The target is a bacterial MoaD family protein.

Target sequence: MVSVRFYSLLRLMLGREVVELPWEAGETVRSLVQRAEQAVGSPLSRKLLDGDGVLHTGTIILVNRRNIHHLEGLETPIRDGDTVALFPPGAGG

Starting binder sequence: MIPRARRRRALLLVHLADMAKSLKERGRPLSPETQRAIRKVEAGGLTNAEVRRALRVLPDAMEAL

Computed backbone of the complex, before any changes:
């Protein structure tokens, strides 16, 4: 299982703090965000990524408490048992 | 109906609180500037200037994770 944790506006919008998903071989941060979006039925991608699929300025994503900017960004591999934290930009809406 | 500016401020405070919690959960030493910002966020009652300062300091600390 992989844990996806929602913070800030995401936590409030979804009314939940976490979703657990089965880990899939070849999973990346990008593919996990898409699967989490499908699982919760809300447009997570629009809150986190721009129209070109790049992180909005101010988006913070952690894999096991490490910022993906210091890893491989959205292509960072996800392993079974990982925890991923999603902080959307601070501007609400 | 909550005025738009008041709602935006409330959302920013939630964002700051969540970042402060995440930064405290690490075991890594935090800079004095970051520690002060976290204490202000935890104490509450921030002025607009204090909110703006925390929004400069805490995201930078999160980027360094």
């Amino acid at each position: 299982m992989v844990s996806v944790r929602f913070y800030s506006l995401l936590r409030l919008m979804l009314g939940r703090e976490v979703v657990e998903l089965p880990w899939e071989a070849g999973e990346t941060v990008r593919s996990l965000v898409q699967r989490a979006e499908q699982a919760v039925g809300s447009p997570l991608s629009r809150k986190l990524l721009d129209g070109d699929g790049v992180l909005h300025t101010g988006t913070i994503i952690l894999v096991n408490r490490r910022n993906i900017h210091h890893l491989e960004g959205l292509e960072t591999p996800i392993r079974d048992g990982d925890t991923v934290a999603l902080f959307p930009p601070g501007a609400g809406g | 109906m909550i005025p738009r500016a008041r709602r935006r401020r409330a959302l920013l405070l939630v964002h700051l609180a969540d970042m402060a919690k995440s930064l405290k959960e690490r075991g890594r030493p935090l800079s004095p500037e970051t520690q002060r910002a976290i204490r202000k966020v935890e104490a509450g009652g921030l002025t607009n200037a204090e909110v703006r300062r925390a929004l400069r300091v805490l995201p930078d600390a999160m980027e360094a994770l």

All structures and binding effects described here are computed predictions, not measurements.

Q: The starting design is the first template, meaning the best design so far. After R8A/D18S/M62R, how well is it predicted to bind?

A: Probably far less well than before. In the template, binder D18 forms a salt bridge with target R11, rests against Y7 and hydrogen-bonds to the S8 backbone. Binder M62 covers target I60 and F87, while binder R8 only grazes target A91 and G92. The mutant cannot be placed reliably. Losing the salt bridge and putting a charge on a hydrophobic patch are both plausible causes.

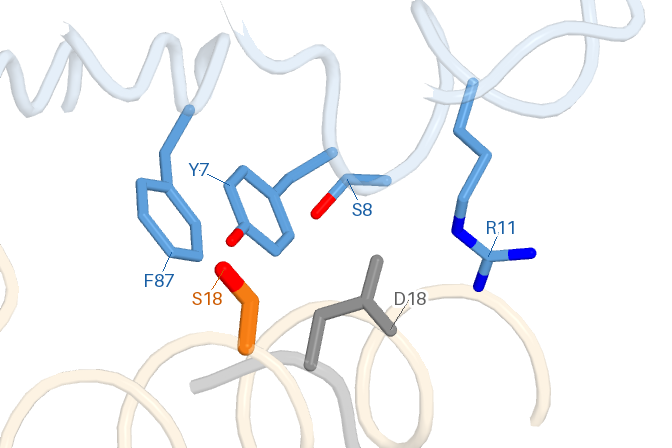
D18S overlaid on the template's pose, with the old side chain gray, the new one orange and target Y7, S8, R11 and F87 blue. Throughout, dashed lines are the polar contacts of just the one model drawn; the text counts only contacts that most of the models share.

Q: Could L12S/E63N weaken the interaction with the target?

A: Unlikely; the pair is predicted to strengthen it, and this mutant becomes the template. Binder L12 lies against target G90 and A91, whereas serine only brushes A91. Binder residue 63 keeps its backbone hydrogen bond to target H70. Elsewhere, binder L11 and E25 lose contacts with target L9 and R65, respectively, so the contacts do not explain the gain.

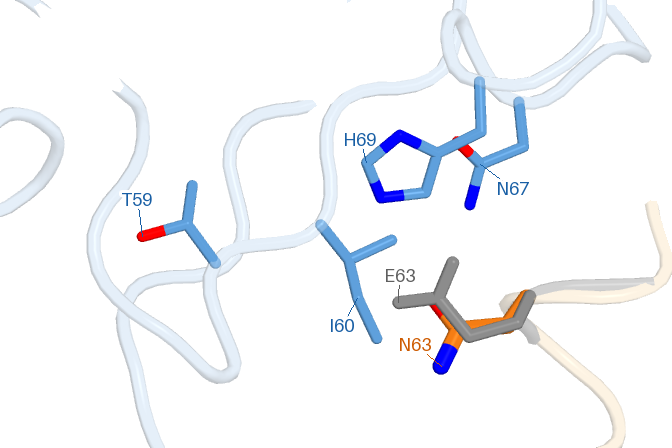
E63N beside target T59, I60, N67 and H69.

Q: Suppose M19I were present. Would the design become a poorer binder?

A: Yes, a far poorer one is predicted. Binder M19 rests on the ring of target F87, and with isoleucine no dependable binding mode emerges. Both side chains are hydrophobic, so shape probably matters: methionine is slender and flexible, while isoleucine is shorter and branches next to the backbone.

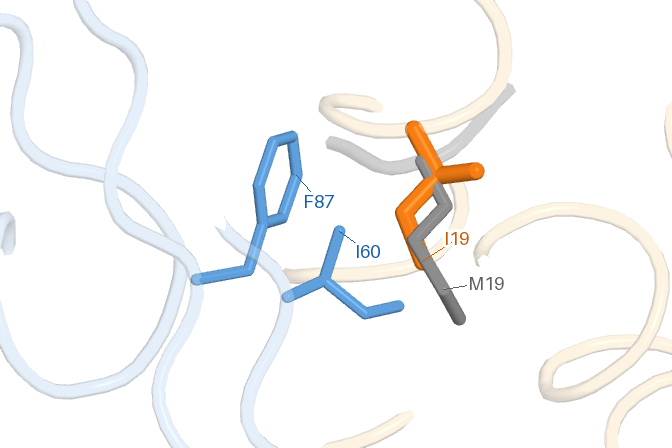
M19I overlaid on the template's pose, with target I60 and F87.

Q: True or false: relative to the template, R26E/G27W would favor binding.

A: False; it is predicted to disfavor binding strongly. Binder R26 hydrogen-bonds to the backbone of target N64, and binder G27, in the loop after helix 1, has no lasting target contact. The mutant's placement is uncertain. Glutamate cannot donate arginine's hydrogen bond, and tryptophan may strain a turn suited to glycine, but the two effects cannot be separated.

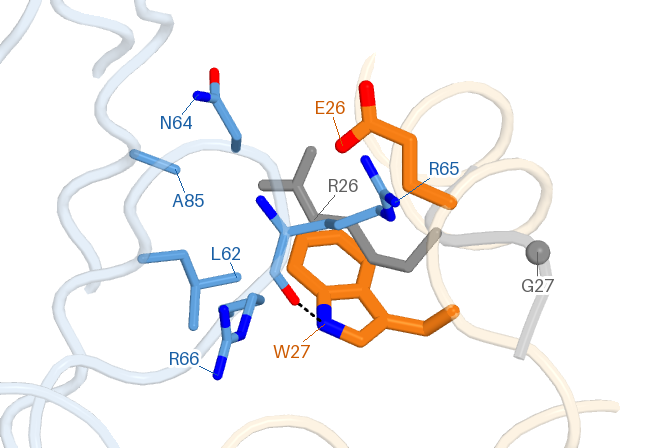
R26E/G27W with target L62, N64, R65, R66 and A85.

Q: After S22V, how well does the design bind?

A: Probably better than before, according to the prediction, so the edit is carried forward. Binder S22, on helix 1, only skims target L62 and F87, whereas valine sits against Y7 and F87. Replacing a hydroxyl with a compact nonpolar group likely extends the hydrophobic surface that binder M19 offers one helical turn away.

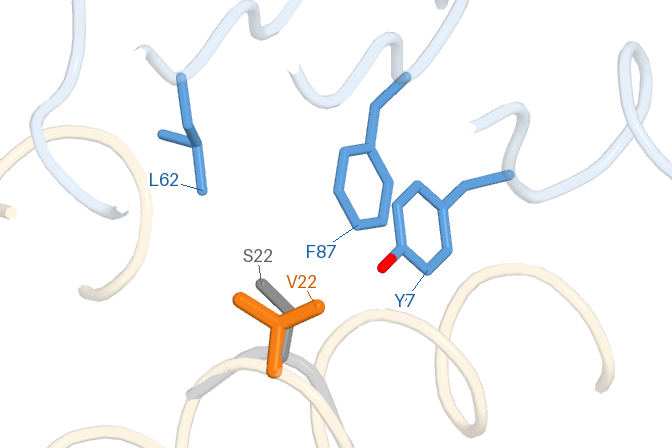
S22V among target Y7, L62 and F87.

Q: Could D18Y/M19Y/A64N weaken the interaction?

A: Yes, it is expected to weaken it greatly. No trustworthy complex is modelled for this mutant. It removes the charge that pairs binder D18 with target R11 and puts a rigid ring where binder M19 meets target F87. Those edits seem likelier causes than the third, since binder A64 hardly reaches target H70.

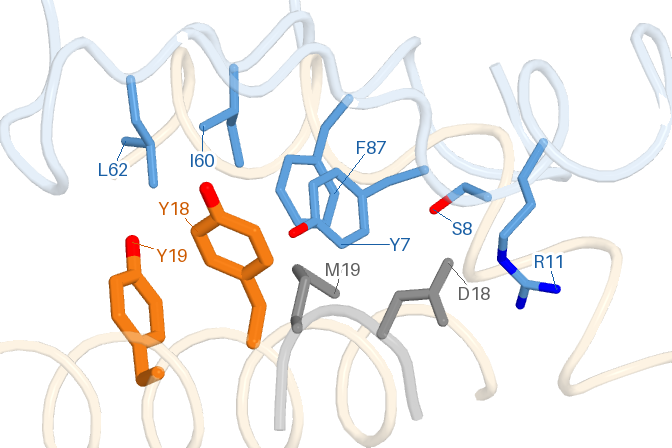
D18Y/M19Y overlaid on the template's pose, with target Y7, S8, R11, I60, L62 and F87.

Q: Suppose R26S/V57I/L65M were present. Would the design become a poorer binder?

A: No, it is predicted to be a better one, and all three edits enter the template. At the binder's C terminus, M65 retains leucine's packing with target L62 and its backbone-to-backbone hydrogen bond with N67. It adds packing against target R65 but loses a backbone hydrogen bond to H70. Binder residue 26 only grazes target R65 before and after, and binder residue 57 makes no persistent target contact. The added packing may help, though no single edit can take the credit.

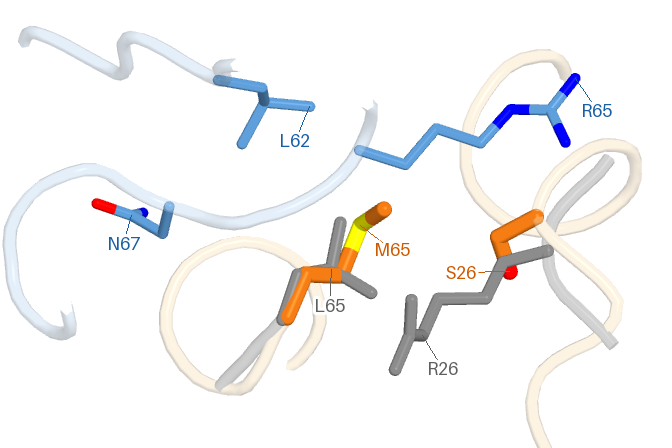
L65M/R26S with target L62, R65 and N67.

Q: True or false: relative to the template, V14L/H15E/M62L would favor binding.

A: False; predicted binding is weaker. Binder V14 touches target S8 and L12, but leucine keeps only S8. Binder H15 hydrogen-bonds to target S8 and nestles against S8, F87 and G90, while glutamate retains just the S8 packing. Binder residue 62 keeps its contacts, and a few others shift elsewhere. The losses at binder positions 14 and 15 are the likeliest explanation.

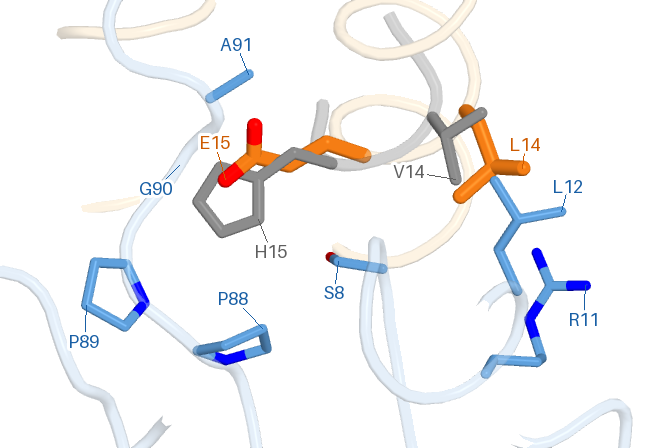
H15E/V14L with target S8, R11, L12, P88, P89, G90 and A91.

Q: After R8I/M19R, how well does the design bind?

A: The prediction is that it binds far less well. Binder R19 still lies on target F87 and adds hydrogen bonds to S8 and the P88 backbone. However, binder H15 loses its own hydrogen bond to target S8 and its packing with F87, and binder residue 8 lets go of target A91. Arginine may displace the histidine while bringing charge into a nonpolar site, at a cost its new bonds do not repay.

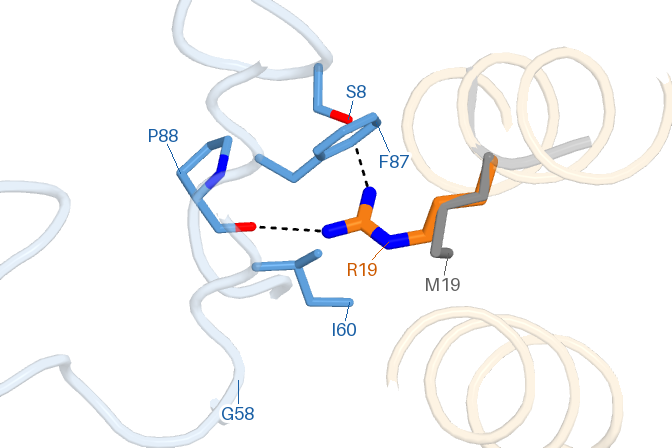
M19R with target S8, G58, I60, F87 and P88.

Q: Could S12W/V14Y/A64S weaken the interaction?

A: Yes, the modelled interaction is weaker. Binder W12 leans on target A91, which serine only brushes. Binder Y14 keeps valine's contacts with target S8 and L12 and adds packing and a hydrogen bond with R11, while binder residue 64 stays marginal. Meanwhile, binder R8 and H15 lose their packing with target A91 and F87, respectively. The large rings may therefore disturb the seating of helix 1.

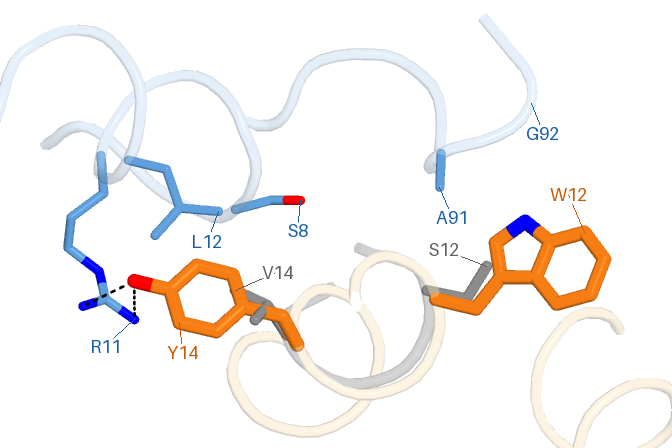
V14Y/S12W with target S8, R11, L12, A91 and G92.

Q: Suppose H15Y/D18I/M19W were present. Would the design become a poorer binder?

A: Yes, a much poorer one is expected. In the template, these three binder residues supply hydrogen bonds to target S8, the salt bridge to R11 and packing around Y7 and F87. The mutant has no convincing docked arrangement, plausibly because it removes the acid and crowds the center of the interface at once.

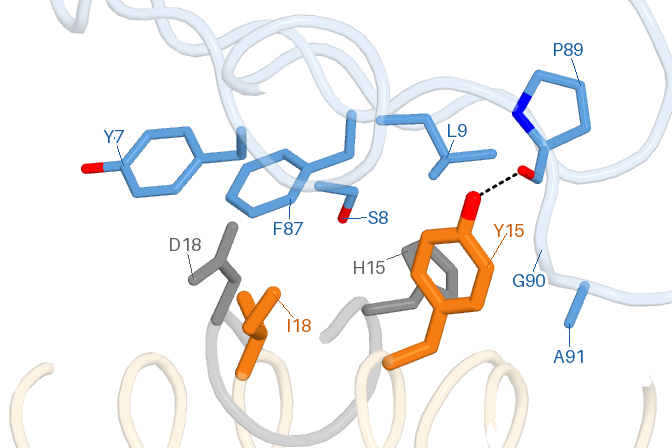
H15Y/D18I with target Y7, S8, L9, F87, P89, G90 and A91.

Q: True or false: relative to the template, V51I/M65L would favor binding.

A: False; predicted binding is about the same, and the template stays. Binder residue 51, in helix 3, has no stable target contact either way. Leucine at binder position 65 keeps target L62 but gives up methionine's contacts with R65 and N67, while binder D18 gains packing with target F87. Methionine thus seems dispensable here, which cautions against crediting it for the earlier gain.

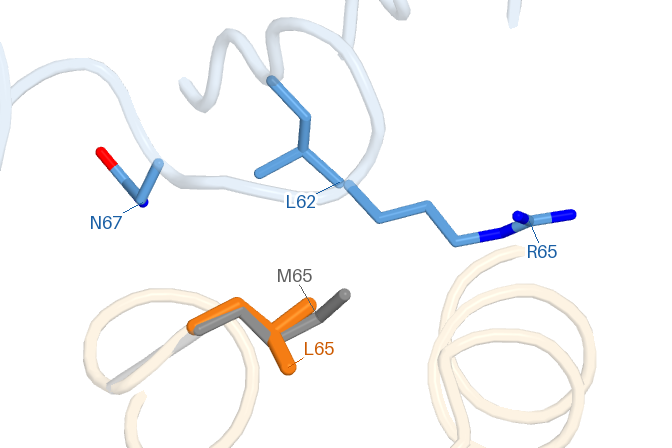
M65L with target L62, R65 and N67.

Q: After M62L alone, how well does the design bind?

A: Probably about as well as before, by prediction, so the template keeps M62. Either side chain covers target I60 and F87, and the backbone hydrogen bond to target N67 persists, although binder M65 slips off target L62. This supports the inference that V14L, H15E or both account for the decline with V14L/H15E/M62L.

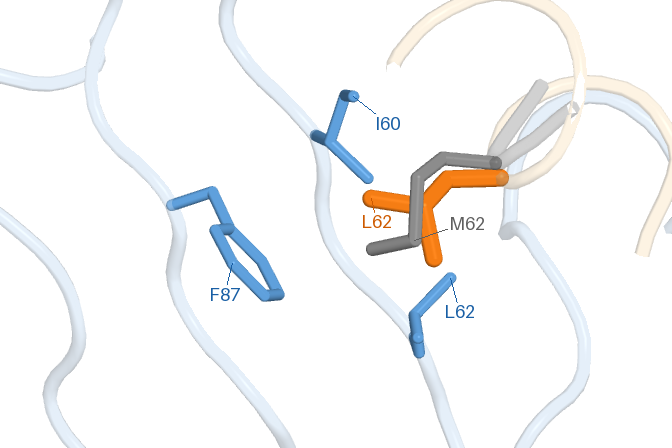
M62L with target I60, L62 and F87.

Q: Could P59S/M65L weaken the interaction?

A: Unlikely; it is predicted to stay similar, and neither edit is kept. Binder P59, in helix 3, has only a glancing contact with target I60 to lose. Binder L65 again holds target L62 without R65 or N67, and binder D18 again picks up target F87, which may offset the loss.

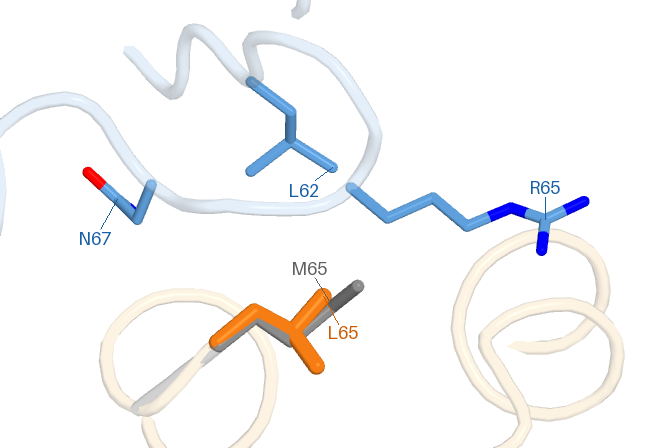
M65L beside target L62, R65 and N67.

Q: Suppose R8A were present alone. Would the design become a poorer binder?

A: No, it is expected to be about as good, and the template is unchanged. Binder R8 lies against target A91, which alanine scarcely reaches, so that contact appears to matter little. By inference, the large declines with R8A/D18S/M62R and R8I/M19R stem mainly from their other edits.

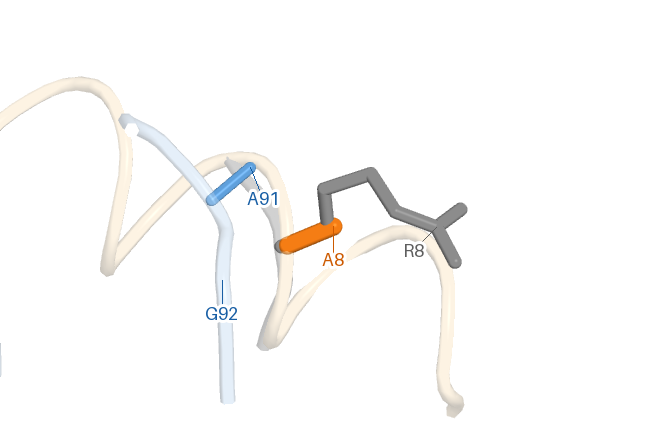
R8A with target A91 and G92.

Q: True or false: relative to the template, E25K would favor binding.

A: False; computed binding is essentially unaffected, and the edit is not kept. Binder E25, late in helix 1, only grazes target R65, while K25 hydrogen-bonds to it through the binder's backbone. That bond needs no particular side chain, and the tolerated reversal suggests that charge matters little here.

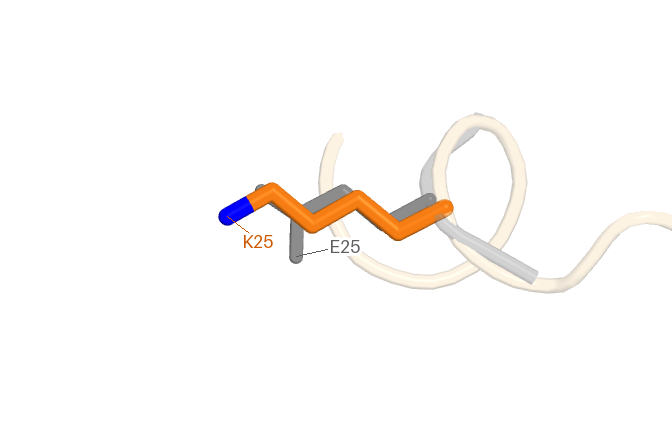
E25K, with no target residue near enough to be drawn.

The best design overall carries L12S/S22V/R26S/V57I/E63N/L65M and is predicted to bind far better than the start, with a confidently modelled interface.

Final binder sequence: MIPRARRRRALSLVHLADMAKVLKESGRPLSPETQRAIRKVEAGGLTNAEVRRALRILPDAMNAM

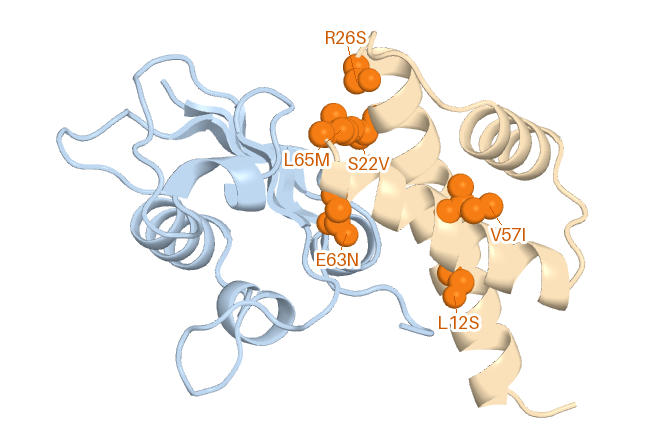
The final complex, with the target pale blue, the binder pale orange and side chains that differ from the start as orange spheres.

The predictions favor a binder that covers the target's hydrophobic Y7, I60, L62 and F87 with well-fitted nonpolar side chains. That means flexible methionine at binder position 19, compact valine at 22, and methionine or leucine at 62 and 65. Next to this patch, they favor valine at binder position 14 against target S8 and L12, histidine at 15 to hydrogen-bond with target S8, and aspartate at 18 to pair with target R11, although these positions are varied only alongside others. The binder's C-terminal residues, including N63, add hydrogen bonds to target N67 and H70, mostly through the backbone.

Binder positions 8 and 25 appear tolerant. The clearest thing to avoid is replacing M19, where even isoleucine sharply lowers predicted binding. Combined edits also argue against removing the acid at binder position 18, placing charge at 15, 19 or 62, crowding 12, 14 or 15 with larger rings, and pairing glutamate at 26 with tryptophan at 27.